Designing a minibinder against a DUF6504 domain-containing protein

A surface that mixes exposed tryptophans, prolines and aliphatic side chains with charged groups poses a chemical problem: a binder must cover the greasy parts without leaving polar groups stripped of water and unpaired. The site considered here, on a DUF6504 domain-containing protein from Streptosporangiaceae, spread such a mixture across strands, loops and a helix.

The target sequence was: MRRYDEPATVHTDDNEQPTRFTAWGRDYAIAEILGPHWEEVLPWWTGEHAGQSLEERTVRHYRVRANGRQKSAVVELVQTGEEWRVVAVED

The starting binder, 69 residues forming two helices joined by a loop, was: NAELARLKREYRRVWRESRLYGRYLGRRARARGPEGPAAMSRREREARVVHRRYRDRLRILDAEIKALA

All structures and binding effects described here were predicted by computation, and none was measured. Each round mutated the working design, meaning the best binder so far, and was judged against it.

Round 1 tried W15Y in the binder's first helix. Trp15 lay against target Val41, Pro43 and Trp45 and hydrogen-bonded to the Val41 backbone. Predicted binding was weaker, and the mutation was dropped. Tyrosine kept all these contacts, so they did not explain the loss, though its smaller ring may have covered the patch less fully.

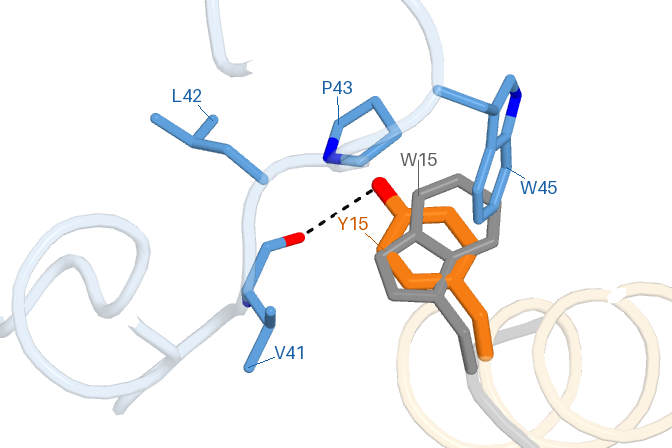
W15Y is shown with target Val41, Pro43 and Trp45, with the old side chain gray, the new one orange and the target residues blue. In every panel, a dashed line is a polar contact in that particular model; a bond that most other predictions lack is treated as absent in the text.

Round 2 combined K8Q and A29K in the first helix, where Lys8 touched target Trp44 and Ala29 touched target Trp38. Predicted affinity fell sharply, and both were discarded. No reliable binding arrangement emerged. A long, charged lysine may have fitted poorly in a methyl group's place, but neither mutation was tested alone.

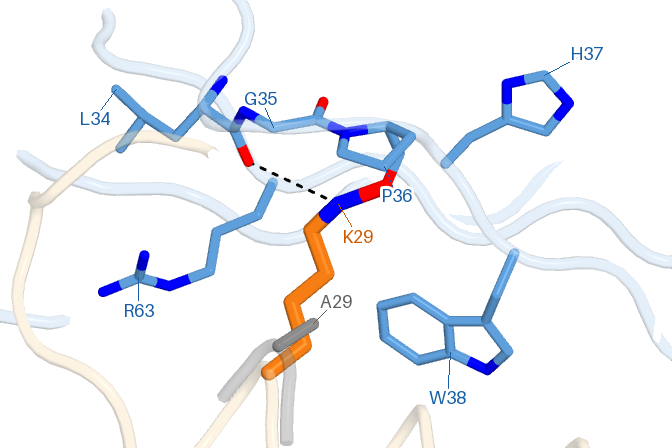
A29K is shown with target Pro36, Trp38 and Arg63.

Round 3 paired P37A in the loop with D62E in the second helix. Pro37 rested on target Leu34, and Asp62 formed a salt bridge with target Arg57. The result was a predicted gain, and both entered the working design. Ala37 only grazed the target, while Glu62 kept the bridge and reached target Leu54. Binder Arg55 also met Leu54, and binder Leu58 met target Val41. Glutamate's extra methylene plausibly improved packing, although the loop change could have contributed too.

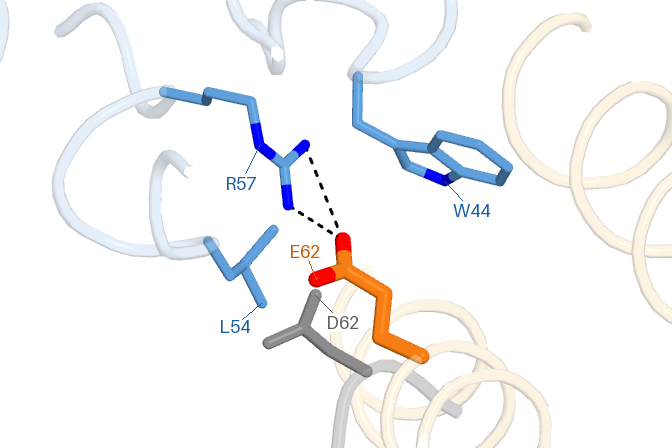
D62E is shown with target Trp44, Leu54 and Arg57.

Round 4 made R32V at the end of the first helix, where Arg32 brushed target Pro36 and Arg63. Predicted affinity fell, so arginine stayed. Valine contacted target Leu34, and its backbone bonded to Arg63, while binder Gly33 lost its own bond to that residue. A side chain branched near the backbone may have distorted the helix end.

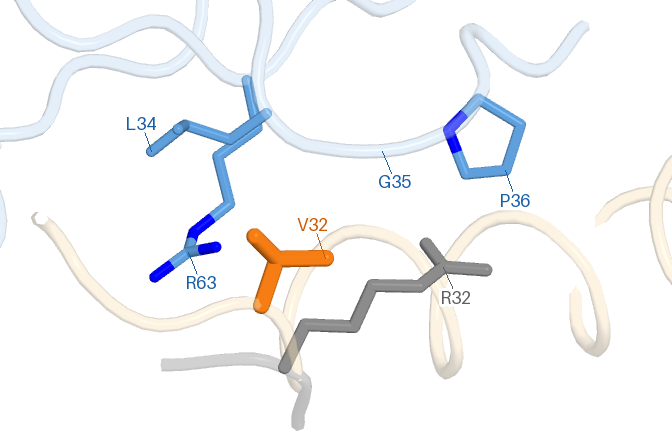
R32V is shown with target Leu34, Pro36 and Arg63.

Round 5 introduced R48H in the second helix. Arg48 lay on target Pro36 and hydrogen-bonded to the backbone of target His37. Predicted binding was stronger, and the mutation was carried forward. Histidine kept the proline contact without the hydrogen bond. Among other shifts, binder Leu25 replaced binder Arg30 against target Trp38, and Arg30 settled on target Arg63. A compact ring may have suited the proline better than a flexible, charged chain.

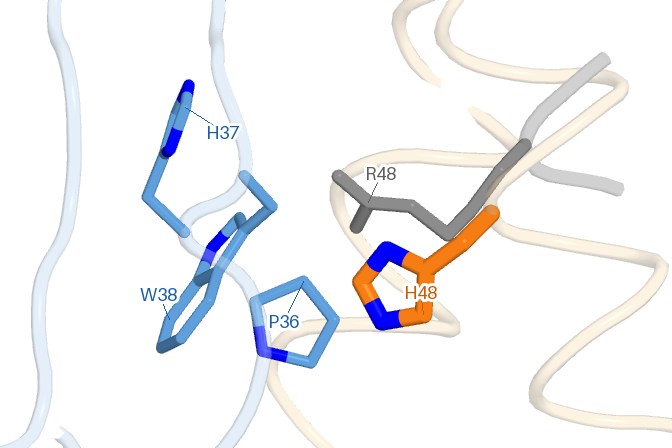
R48H is shown with target Pro36, His37 and Trp38.

Round 6 tested K8R, at the lysine lying against target Trp44. Predicted binding was essentially unchanged, and lysine was retained. Arginine made the same contact, suggesting that either long, positive side chain could serve beside the indole ring.

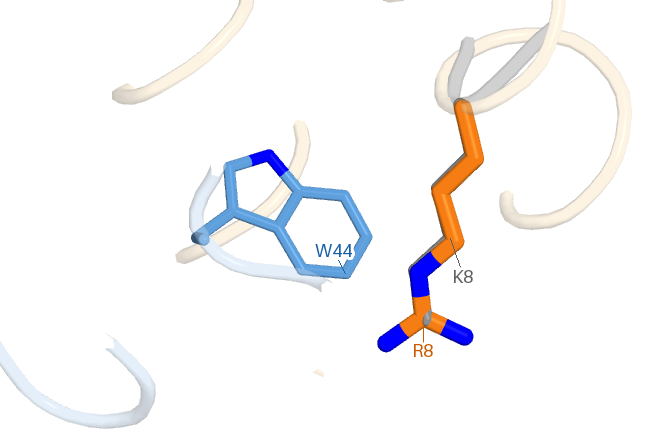
K8R is shown with target Trp44.

Round 7 joined W15M with P34L. Trp15 held the target patch around Val41, and the backbone of loop residue Pro34 bonded to target Arg65. A large predicted loss followed, and the pair was rejected. Methionine kept target Pro43 and Trp45 but lost Val41, while the binder loop lost its bonds to target Arg63 and Arg65. Removing the indole, loosening the loop, or both could have been responsible.

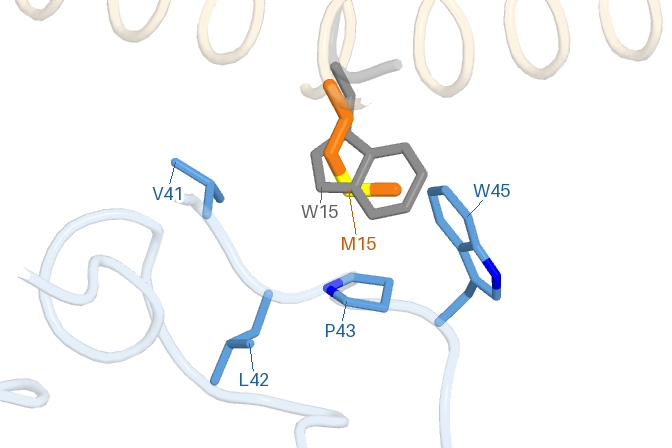
W15M is shown with target Val41, Pro43 and Trp45.

Round 8 changed both helices with Y11Q and R59K. Tyr11 touched target Trp44 and Trp45, and Arg59 touched target Leu54. Predicted affinity hardly moved, so the working design stood. Glutamine gave up Trp45 but stayed on Trp44 and hydrogen-bonded to it, while lysine kept Leu54. Binder Arg12 and Trp15 also reached Trp44, perhaps compensating for the missing ring.

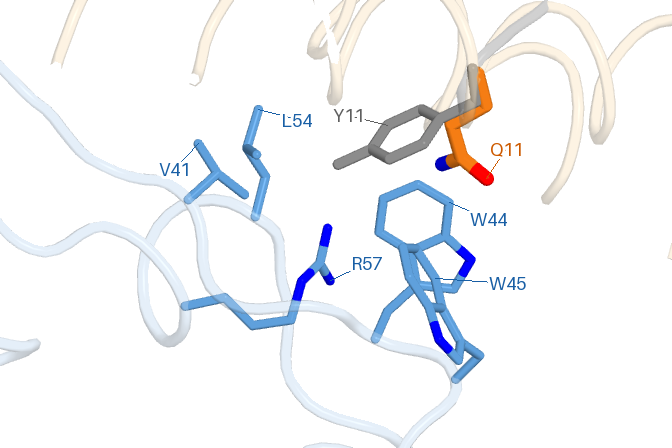
Y11Q is shown with target Trp44 and Trp45.

Round 9 tried A29V. Ala29 sat against target Trp38, with its backbone bonded to target Arg63. Predicted binding was much weaker, and alanine remained. Valine kept both interactions and added packing on target Pro36 and Arg63, but binder Arg30 lost its Arg63 contact. As with lysine earlier, extra bulk probably disturbed a close fit.

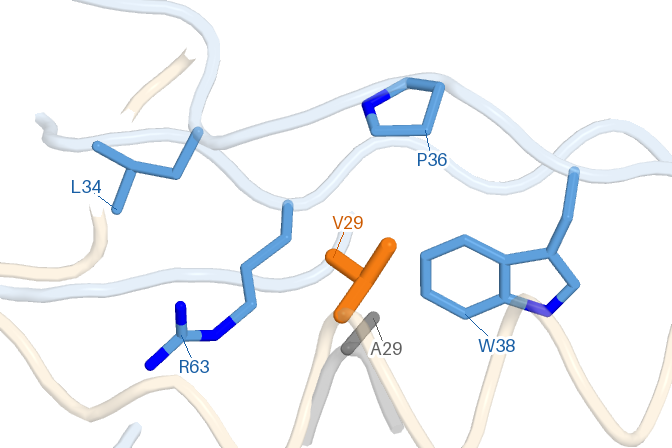
A29V is shown with target Pro36, Trp38 and Arg63.

Round 10 combined G36D in the loop with L58I in the second helix. Gly36 skimmed target Glu32, Leu34 and Gly35, and Leu58 touched target Val41. Predicted affinity fell steeply, and neither was kept. Isoleucine still met Val41, but aspartate found no lasting partner, and binder Gly33 lost its bond to target Arg63. Aspartate may have strained the loop or been repelled by Glu32, though a cost from isoleucine could not be excluded.

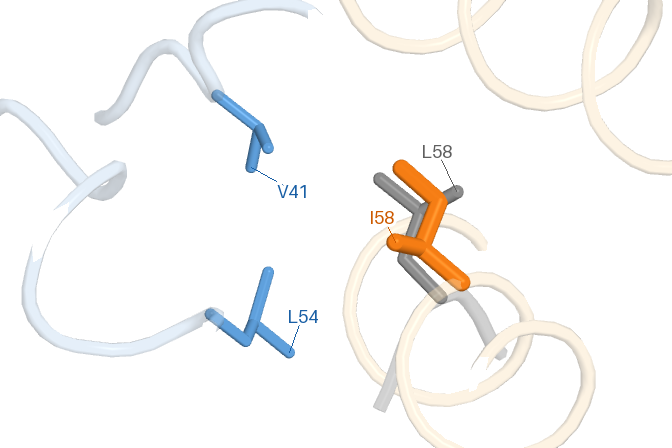
L58I is shown with target Val41 and Leu54.

Round 11 paired W15L with R30Y in the first helix. Trp15 covered target Val41, Pro43 and Trp45, while Arg30 leaned on target Arg63 and formed a salt bridge with target Glu76. There was no clear predicted gain or loss, and the pair was set aside. Leucine kept the packing but lost the hydrogen bond to Val41. Tyrosine bonded to Glu76 and spread over target Met1, Trp38, Arg63 and Glu90. A benefit at one position may have offset a cost at the other, or both may have been neutral.

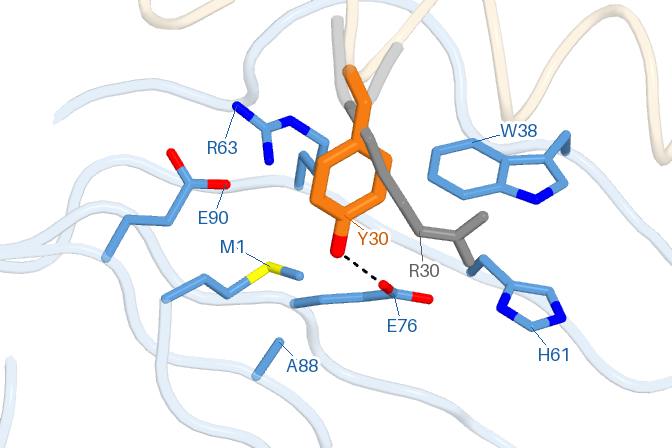
R30Y is shown with target Met1, Trp38, Arg63, Glu76 and Glu90.

Round 12 reversed a charge with R32D, where Arg32 now lightly touched target Leu34 and Gly35. The predicted loss was large, and the mutation was discarded. Aspartate made no persistent target contact. Like valine, it favors helices less than arginine does, so the cause may have lain in the binder's own shape.

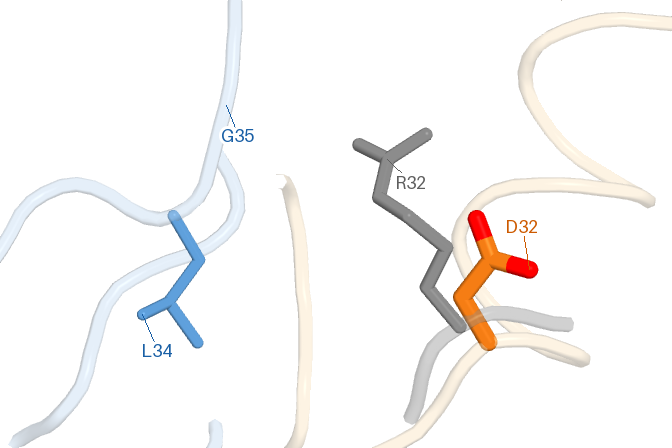
R32D is shown with target Leu34 and Gly35.

Round 13 brought together R12E and W15Y. Both original residues touched target Trp45, and Trp15 also held target Val41 and Pro43. Binding was predicted to be weaker, so neither was adopted. Glutamate had no stable partner, and tyrosine kept only its Val41 packing and hydrogen bond. Uncovering Trp45 may have mattered, but W15Y had already caused a predicted loss alone.

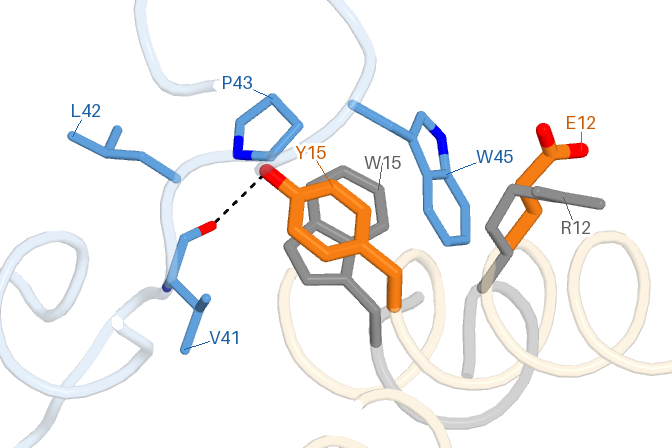
W15Y and R12E are shown with target Val41, Pro43 and Trp45.

Round 14 tested R23Y in the first helix, where Arg23 just reached target Glu40. Predicted affinity stayed level, and the working design was unchanged. Tyrosine formed no lasting contact, suggesting a position peripheral to the interface.

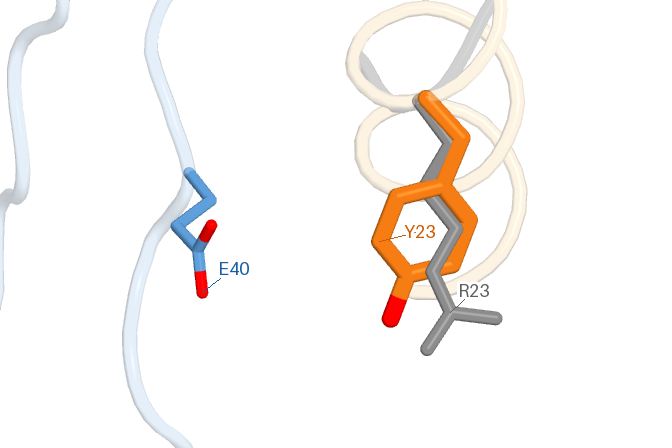
R23Y is shown with target Glu40.

Round 15 made R32I, replacing the arginine that grazed target Leu34 and Gly35. Predicted binding was far weaker, and arginine stayed. Like valine, isoleucine packed against Leu34 and took over the backbone bond to target Arg63 from binder Gly33. All three replacements were poorer helix formers than arginine, supporting the inference that local backbone shape mattered more than added contact.

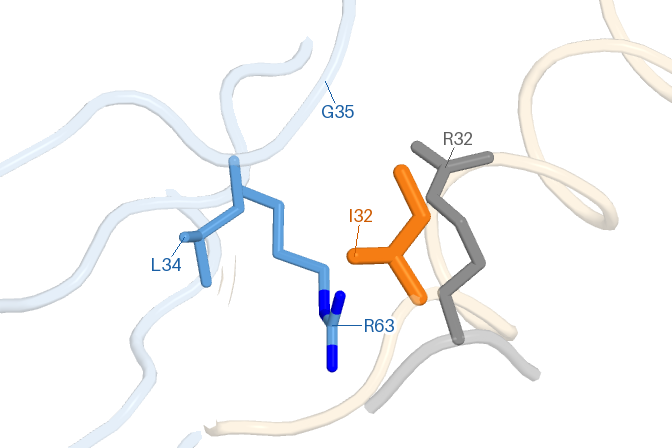
R32I is shown with target Leu34, Gly35 and Arg63.

Round 16 introduced G33Q at the start of the loop, where the Gly33 backbone bonded to target Arg63. Predicted affinity fell, and glycine was kept. Glutamine made no sustained contact, and the bond passed to binder Arg32. The turn probably relied on backbone angles that glycine adopts most easily.

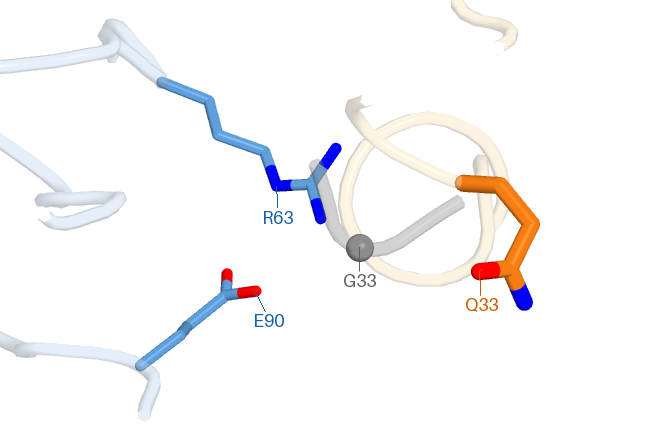
G33Q is shown with target Arg63 and Glu90.

Round 17 tried H48Y, at the histidine resting on target Pro36. Predicted binding was about the same, so histidine remained. Tyrosine also lay on the proline, consistent with either flat ring suiting that spot.

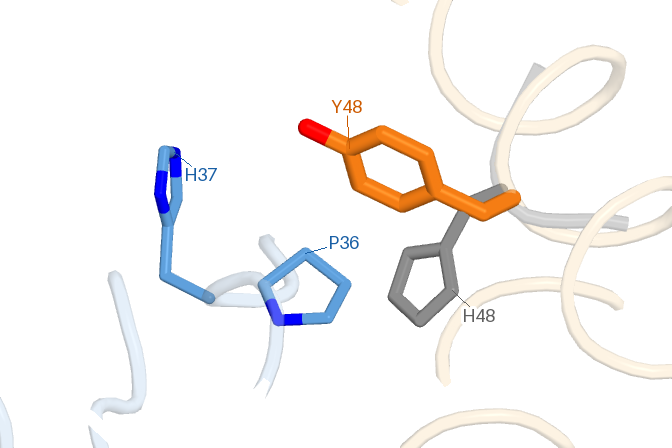
H48Y is shown with target Pro36 and His37.

The best design overall was the one from round 5, carrying P37A, R48H and D62E. Its interface was confidently modelled, and its predicted binding was far stronger than that of the start.

Its sequence was: NAELARLKREYRRVWRESRLYGRYLGRRARARGPEGAAAMSRREREAHVVHRRYRDRLRILEAEIKALA

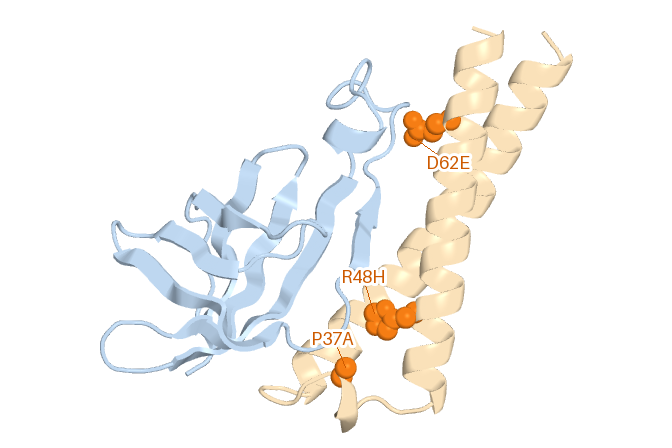
The whole final complex is shown with the target pale blue, the binder pale orange and the side chains that differ from the start as orange spheres.

Taken together, the predictions favored a binder that covered the target's Val41, Pro43, Trp44 and Trp45 with its first helix. This meant a large hydrophobic residue at position 15, with tryptophan preferred to tyrosine, supported by Tyr11, Arg12 and lysine or arginine at 8. In the second helix they favored a ring at 48 against target Pro36, Leu58 against target Val41, and salt bridges from Arg55 to target Glu39 and from Glu62 to target Arg57, although Glu62 was tested only alongside Ala37.

Around the binder's turn, the predictions favored a small alanine at 29 against target Trp38, a polar partner for target Glu76 at 30, helix-friendly arginine at 32, and Gly33 and Pro34 presenting their backbones to target Arg63 and Arg65. They argued against bulk at 29, a side chain at 33, and valine, isoleucine or aspartate at 32, even where the replacement added contacts.